# Side-chain swaps in a minibinder against a DeoR family regulator

The target was a DeoR family transcriptional regulator from Lactobacillaceae.

Target sequence: MLTIERYKFIKSEIDKYGYVKVQDICHELNISESTVRRDLQQLEADGELLRVHGGAQSIQLLKVEENLEEKSSLNMLNKTAVAKVASELIQPDNVIFLDAGSTTFAMIPYLKTVKNLTVVTNGVNHALALAEHNIKTIVIGGQVKANTKAIVGAESIKTINNLQFDLVFLGMNSINLDFGFSTPDPEEAAIKLAAINQSKQTYVLADQSKFNQVSFVKVADLNRATIITDKLATDDFKNYKTKTKIQEVQQ

Starting minibinder: SDGLTPEEIREMRIWLRQKLKILRERKRRTGEAVPNDEAAKYMTLIHFLSDFMPFEEFMENMRLLRDIQ

The predicted pose of the binder on its target:
Amino acid sequence: MLTIERYKFIKSEIDKYGYVKVQDICHELNISESTVRRDLQQLEADGELLRVHGGAQSIQLLKVEENLEEKSSLNMLNKTAVAKVASELIQPDNVIFLDAGSTTFAMIPYLKTVKNLTVVTNGVNHALALAEHNIKTIVIGGQVKANTKAIVGAESIKTINNLQFDLVFLGMNSINLDFGFSTPDPEEAAIKLAAINQSKQTYVLADQSKFNQVSFVKVADLNRATIITDKLATDDFKNYKTKTKIQEVQQ
Amino acid sequence: SDGLTPEEIREMRIWLRQKLKILRERKRRTGEAVPNDEAAKYMTLIHFLSDFMPFEEFMENMRLLRDIQ
């Protein structure tokens, strides 16, 4: 096997998987470990990869991981903390509604241990994730919004109106002291309100960026849901607490 | 602002898939599942990246996540 062919394979594995093992290269190319180690040494000297114990990894992937840890830890920690607290509210035998949103999506890994849970969702990706976790799932049918993957429409509303939920978990675009809960899309707003109307208890899952904002369509007044959020400025927390139940989560 | 170029998004997709594969191999070797808090972080990334990946890649990431829990 020509050296250029071995290098192409190694670089392809790095591009595809971000790393490659010496043993995997030996096996796939039917070449000696010493040949592989020389190839990796040369490719490292060329700046194409970084050698590690037992293999090599992408220089680009390492830089992405470092940058991701700085930026994504802040956002993902906030979303997962809210999702974790929300998940803890769910009891065995509950029937819940999960809205199509990123914070409700982050709840799903916590739900697999809840005994006899039924999840109703209008999120296409939520339905797929719940099914992969072997959670009993009912998908609200209707028209799919391509950008949010939310299922909406009159038939969706009709289905929700025939159900009763123990708990409802909603994402929200905007939370405002006077206007209440709001979102940009009238059809998504209608789904959220329909779910509120069929629930014993509704939770809006938000981060601080959603507060003191208004979107095109009102969903409901603030007293219709408990807010679970990351840390707010002291004045904001105080003001919103006068309008509804609100829980800050610790990071 | 949002700050992510198409190349940065591609790098995040590669990182995510690779991280999940490493974690699956670790669980197969040790029997130790990833904690739910960490799995929720990867779910959030899958959701964010879902608009930028093929359906097959999305489903593979979901299966990998299931396998590490």

Every structure and outcome here came from computation, so the verdicts reflect predicted interfaces and no measurement of affinity.

## Helix 1 and the start of helix 2

We began with two swaps, Gln18Arg/Asn36Pro, and the pair came out far behind the starting design in the prediction. Gln18, in the binder's first helix, had rested against the target's Tyr19, while Asn36, in the second, had met the target's Tyr110. With arginine and proline in their places, the binder could not be positioned reliably. Either swap might have been responsible, and the starting design remained the current lead.

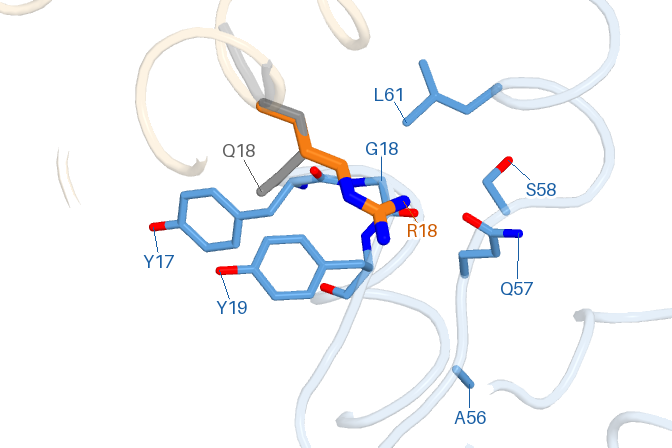
Gln18Arg laid onto the earlier pose near the target's Tyr17, Tyr19 and Leu61, with the old side chain gray, the new one orange and target residues blue. Dashes in these pictures mark polar contacts in a single prediction; a bond that most other predictions lack is treated as absent in the text.

The second step took Asn36Pro alone, which was predicted to be very harmful. The contact with the target's Tyr110 gave way to an uncertain placement of the whole binder. Proline removes a polar amide and restricts the backbone, and in this setting it was enough to cause the loss without any change at position 18.

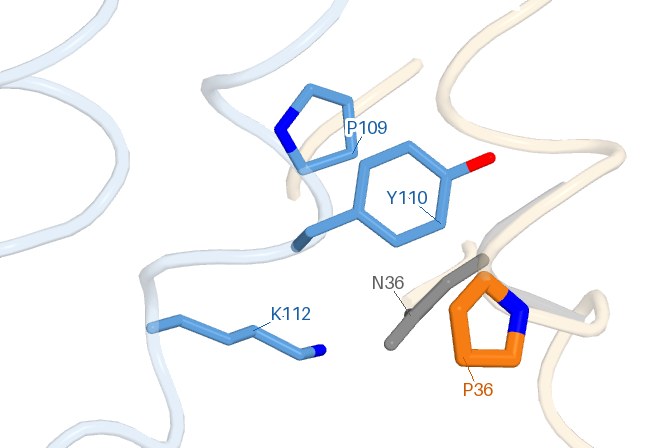
Asn36Pro laid onto the earlier pose, beside the target's Pro109, Tyr110 and Lys112.

## Along helix 2

Next came Met43Tyr, predicted to impair binding severely. The binder's Met43 had lain on a hydrophobic patch formed by the target's Phe105, Ile108 and Pro109, and the tyrosine variant yielded no trustworthy complex. Methionine can bend to follow a surface, so a rigid ring tipped with a hydroxyl may have fitted less well.

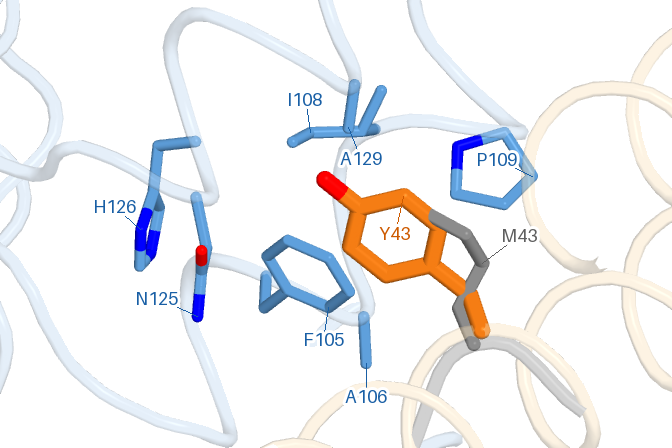
Met43Tyr laid onto the earlier pose, among the target's Phe105, Ile108 and Pro109.

Ser50Lys, farther along the helix, fell far behind in the prediction. The serine had only grazed the target's Asn125, and the lysine's contacts could not be read with confidence. Perhaps there was too little room for a long, positively charged side chain.

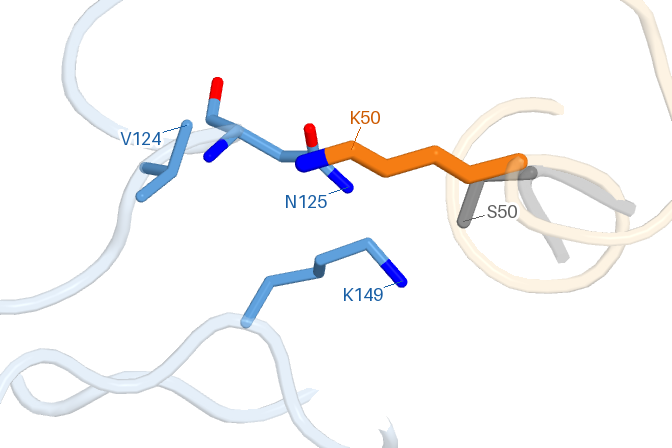
Ser50Lys laid onto the earlier pose, near the target's Val124, Asn125 and Lys149.

With Asn36Ala, the prediction was again strongly harmful. Asparagine had touched the target's Tyr110, whereas alanine left the binder without a dependable position. Alanine suits helices well, so proline's unusual backbone was unlikely to be the whole story at this site.

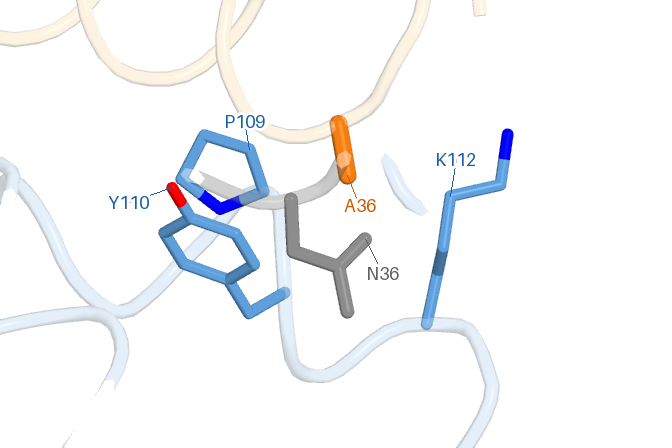
Asn36Ala with the target's Pro109, Tyr110 and Lys112.

The sixth step combined Glu11Asp/Ile14Leu/Asn36Glu/Asp37Leu and came out far behind in the prediction. In helix 1, Glu11 had leaned on the target's Val64, and Ile14 had skimmed target residues Asp15 to Gly18 and Leu61. In helix 2, Asn36 and Asp37 had both met the target's Tyr110, with Asp37 also forming a salt bridge to its Lys84. No credible arrangement replaced these contacts, and the blame could not be divided among the swaps.

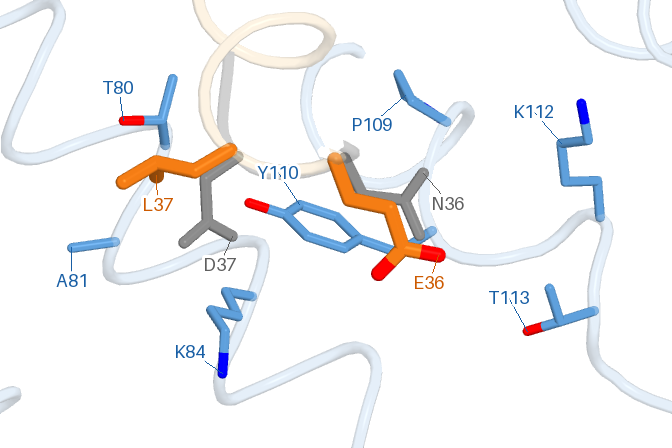
Asn36Glu/Asp37Leu near the target's Thr80, Lys84 and Tyr110.

Met43Glu was predicted to be very harmful as well. It offered a carboxylate to the target's Phe105, Ile108 and Pro109, and the modelled complex became unreliable. Stripping water from a charge is costly, and this greasy patch probably gave little in return.

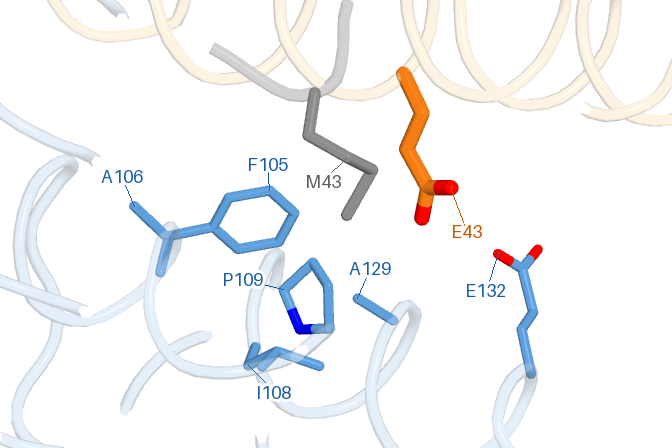
Met43Glu beside the target's Phe105, Ile108 and Pro109.

Then Asp37Asn was predicted to impair binding sharply. Aspartate had supplied a salt bridge to the target's Lys84 and a hydrogen bond to its Tyr110; with asparagine, the binder's location was in doubt. Because the two side chains are nearly the same size, the negative charge seemed to be what mattered.

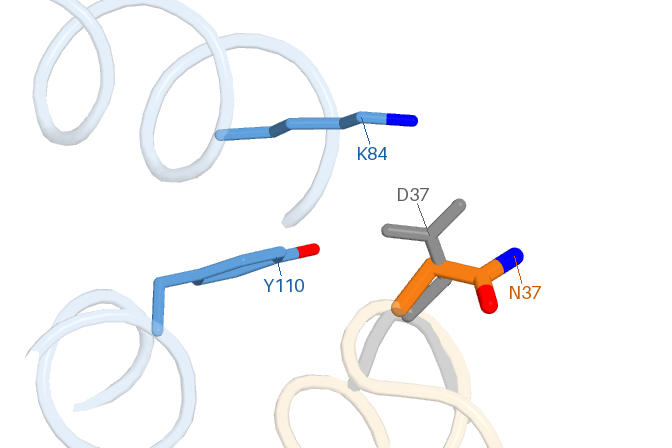
Asp37Asn laid onto the earlier pose, with the target's Lys84 and Tyr110.

## The N-terminal loop and helices 1 and 2

The ninth step, Leu4Tyr/Asn36Pro, came out ahead in the prediction. Leu4, in the binder's opening loop, had lacked a steady partner, but tyrosine lay against the target's Lys71, which also gained a salt bridge from the binder's Glu8. Pro36 kept contact with the target's Tyr110, while the binder's Gln69 lost its hold on the target's Pro109.

Since Asn36Pro alone had been predicted to be very harmful, the difference traced to Leu4Tyr. An aromatic ring along the lysine's hydrocarbon stem may have provided an extra anchor. Both swaps were carried into the current lead.

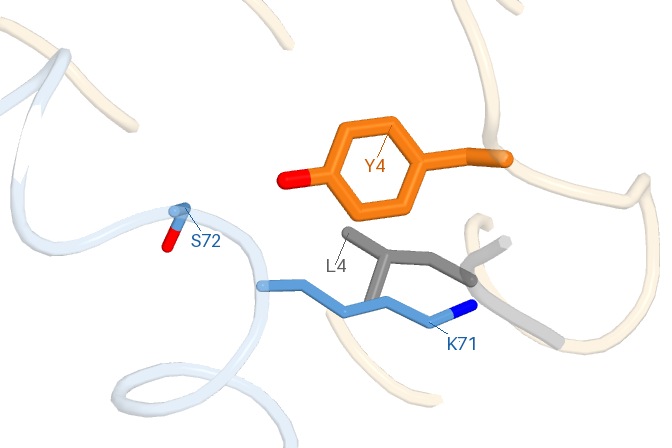
Leu4Tyr beside the target's Lys71 and Ser72.

On that background, Met12Gln was predicted to be very harmful. Met12, in helix 1, had sat against the target's Leu68, and the variant had no convincing fit. Glutamine has a similar reach, but its polar tip was presumably a poor partner for leucine.

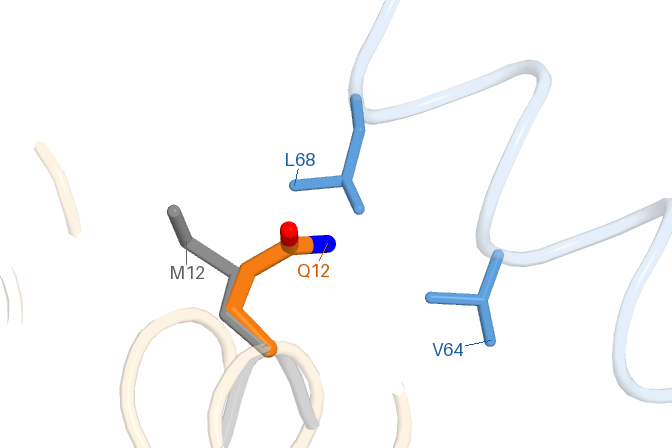
Met12Gln laid onto the earlier pose, near the target's Val64 and Leu68.

## Helices 2 and 3 and the C-terminus

Thr44Asp landed far behind the current lead in the prediction. The threonine, in helix 2, had touched the target's Met76, and aspartate left the interface poorly defined. A short, charged side chain was probably ill suited to that nonpolar neighbor.

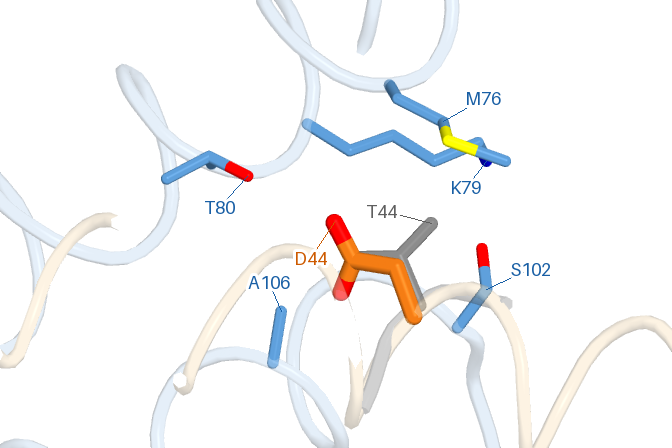
Thr44Asp laid onto the earlier pose, near the target's Met76, Lys79 and Ala106.

The pair Met43Leu/Gln69Ile was predicted to impair binding greatly. Met43 had covered the patch around the target's Phe105, and the binder's terminal Gln69 had hydrogen-bonded to the target's Lys112 and His133. No reliable new contacts emerged. Leucine's branched shape, the loss of those bonds, or both could have been the cause.

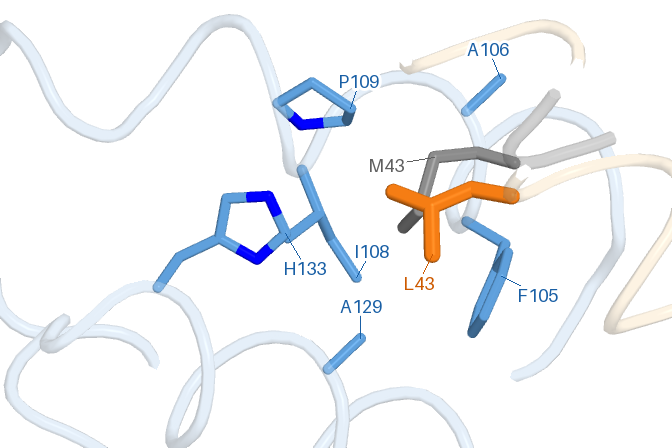
Met43Leu among the target's Phe105, Ile108 and Pro109.

For Asp51Ser, the prediction was also strongly harmful. This helix 2 aspartate had formed a salt bridge with the target's Lys149, and without it the binder was not placed with any certainty. Serine, shorter and neutral, likely could not replace that attraction.

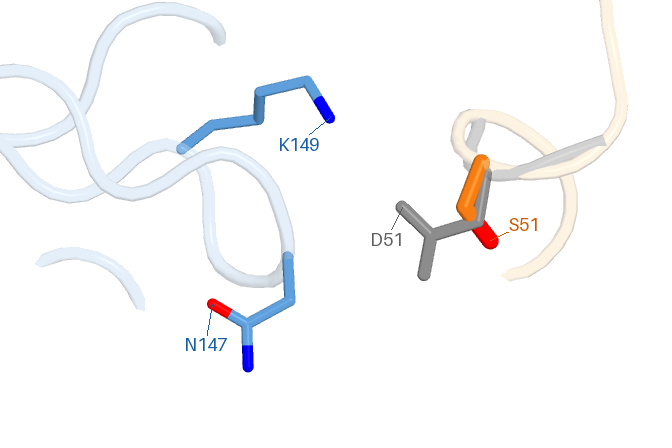
Asp51Ser laid onto the earlier pose, with the target's Asn147 and Lys149.

In helix 3, Met62Val was predicted to improve binding. Methionine had contacted the target's Ala129, and valine met both Ala129 and Glu132. Elsewhere, the binder's Arg63 gained a salt bridge to that glutamate, and its Ile46 reached the target's Phe105. The smaller side chain may have let the helices settle closer to the target, and Val62 joined the current lead.

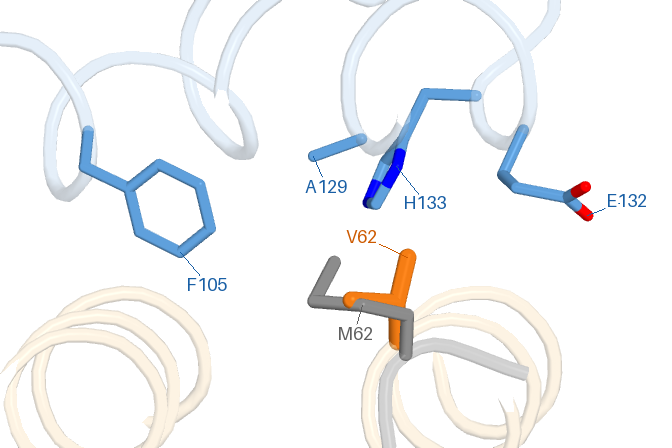
Met62Val near the target's Phe105, Ala129 and Glu132.

Back in helix 2, Thr44Leu was predicted to be helpful. Where threonine had reached only the target's Met76, leucine also met Lys79, Ser102 and Ala106, and the binder's Ala40 picked up that same target alanine. Set beside the aspartate result, this suggested a space best filled by a larger nonpolar side chain. The swap was kept.

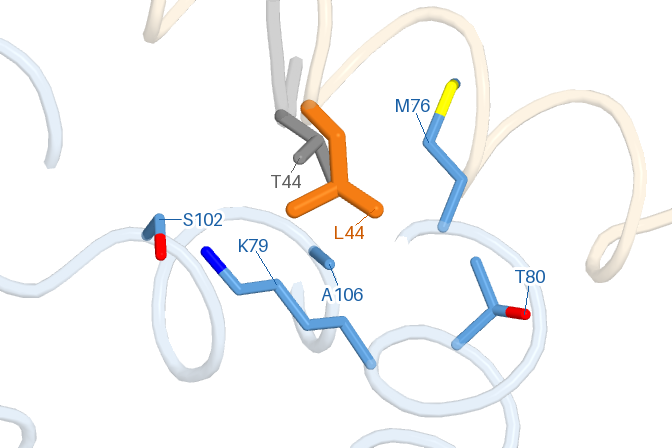
Thr44Leu among the target's Met76, Lys79, Ser102 and Ala106.

## Across the three helices

The sixteenth step brought Asp2Thr/Gln18Arg/Ile46Leu/Gln69Met, which came out ahead in the prediction. Gln18 had contacted the target's Tyr19 and the backbone of its Tyr17; arginine instead hydrogen-bonded to the target's Gln60 and lay along its Leu61. Farther up helix 1, Ile22 gained the target's Gly18, and Glu25 gained the target's Lys16 and Tyr17.

At the binder's tail, Met69 stayed on the target's Pro109, let go of Lys112 and traded a hydrogen bond with His133 for packing. Leu46 only brushed the target's Phe105, where isoleucine had sat more snugly, and position 2 had no steady contact before or after. Broader engagement of helix 1 was a plausible explanation, though no single swap could be credited. All four entered the current lead.

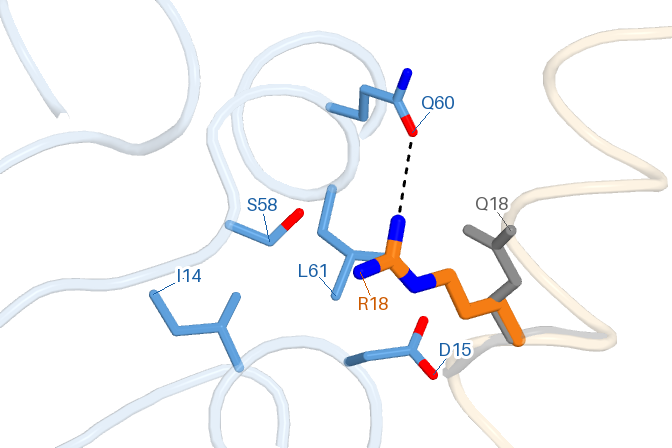
Gln18Arg, with the old binder laid onto the new pose, near the target's Ser58, Gln60 and Leu61.

Arg26Val/Phe58Gln was predicted to impair binding severely. Arg26, in helix 1, had bonded to the backbone of the target's Tyr17 and leaned on both Tyr17 and Tyr19; valine kept only the packing with Tyr17. Phe58, in helix 3, had nestled among the target's Phe105, Asn125 and Leu128, whereas glutamine offered just a hydrogen bond to Asn125. The binder's Ala40 and Lys41 also slipped off the target's Thr80. Lost packing at either swapped site could have explained the drop, and neither swap was kept.

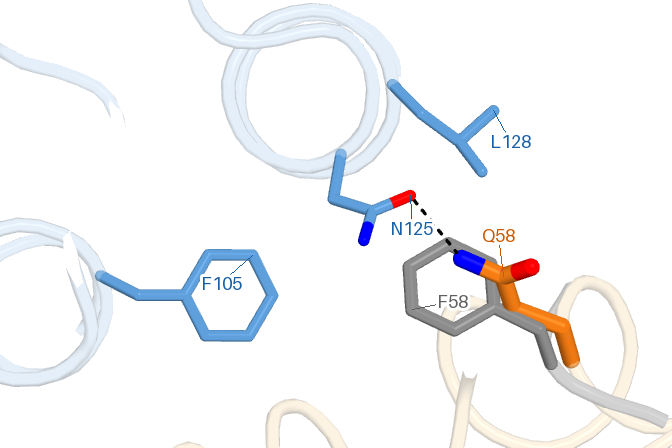
Phe58Gln with the target's Phe105, Asn125 and Leu128.

Tyr4Val/Arg18Asn/Arg29Ile/Arg63Asn came out behind in the prediction. Val4 scarcely reached the target's Lys71, and Asn18 met the target's Tyr17 in place of Gln60 and Leu61. Ile29 gave up a salt bridge to the target's Glu13 and contact with its Tyr17, while Asn63 lost the salt bridge to the target's Glu132. The binder's Glu11 regained the target's Val64, but its own Ile22 and Glu25 lost contacts. Shorter side chains and missing charges probably thinned the interface, although their separate shares were unknown. The current lead stood.

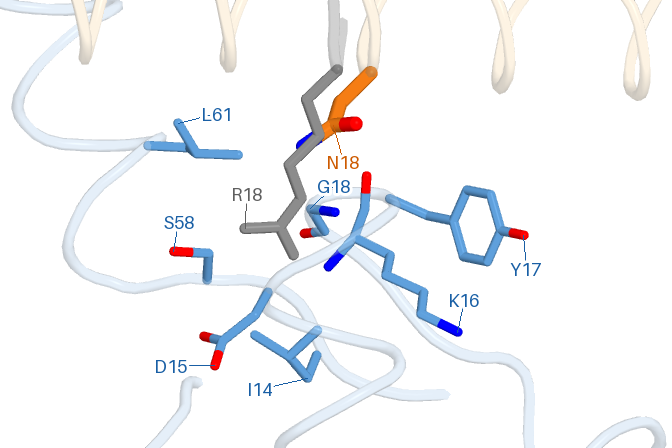
Arg18Asn near the target's Tyr17, Gly18 and Leu61.

## The whole interface

The best design overall was the one from the sixteenth step, far ahead of the start in the prediction and with a confidently modelled interface. It carried Asp2Thr/Leu4Tyr/Gln18Arg/Asn36Pro/Thr44Leu/Ile46Leu/Met62Val/Gln69Met.

Final sequence: STGYTPEEIREMRIWLRRKLKILRERKRRTGEAVPPDEAAKYMLLLHFLSDFMPFEEFMENVRLLRDIM

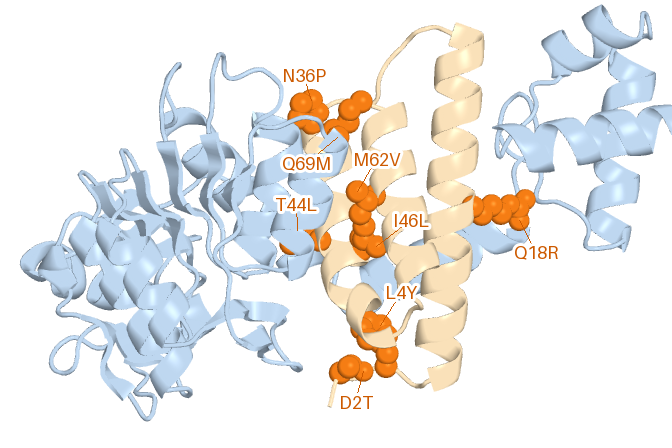
The whole final complex, with the target pale blue, the binder pale orange and side chains that differ from the start as orange spheres.

So what did this target want? The predictions favored a nonpolar center: flexible Met43 and aromatic Phe58 around the target's Phe105, Leu44 beside the target's Met76, and compact Val62 on the target's Ala129. Helix 1 extended that surface, with Met12 and Trp15 on the target's Leu68, though Trp15 was never varied.

Around the center, they favored acidic side chains at binder positions 37 and 51, facing the target's Lys84 and Lys149, and a tyrosine at position 4 for the target's Lys71. Arginines at binder positions 18, 26, 29 and 63 also looked useful, on evidence from combined swaps only.

They argued against polar or charged replacements at binder positions 12, 43 and 44, tyrosine at 43, lysine at 50, and neutralizing either of those two aspartates. Position 36 called for care, since its asparagine was replaced without a predicted loss only when proline came together with Tyr4.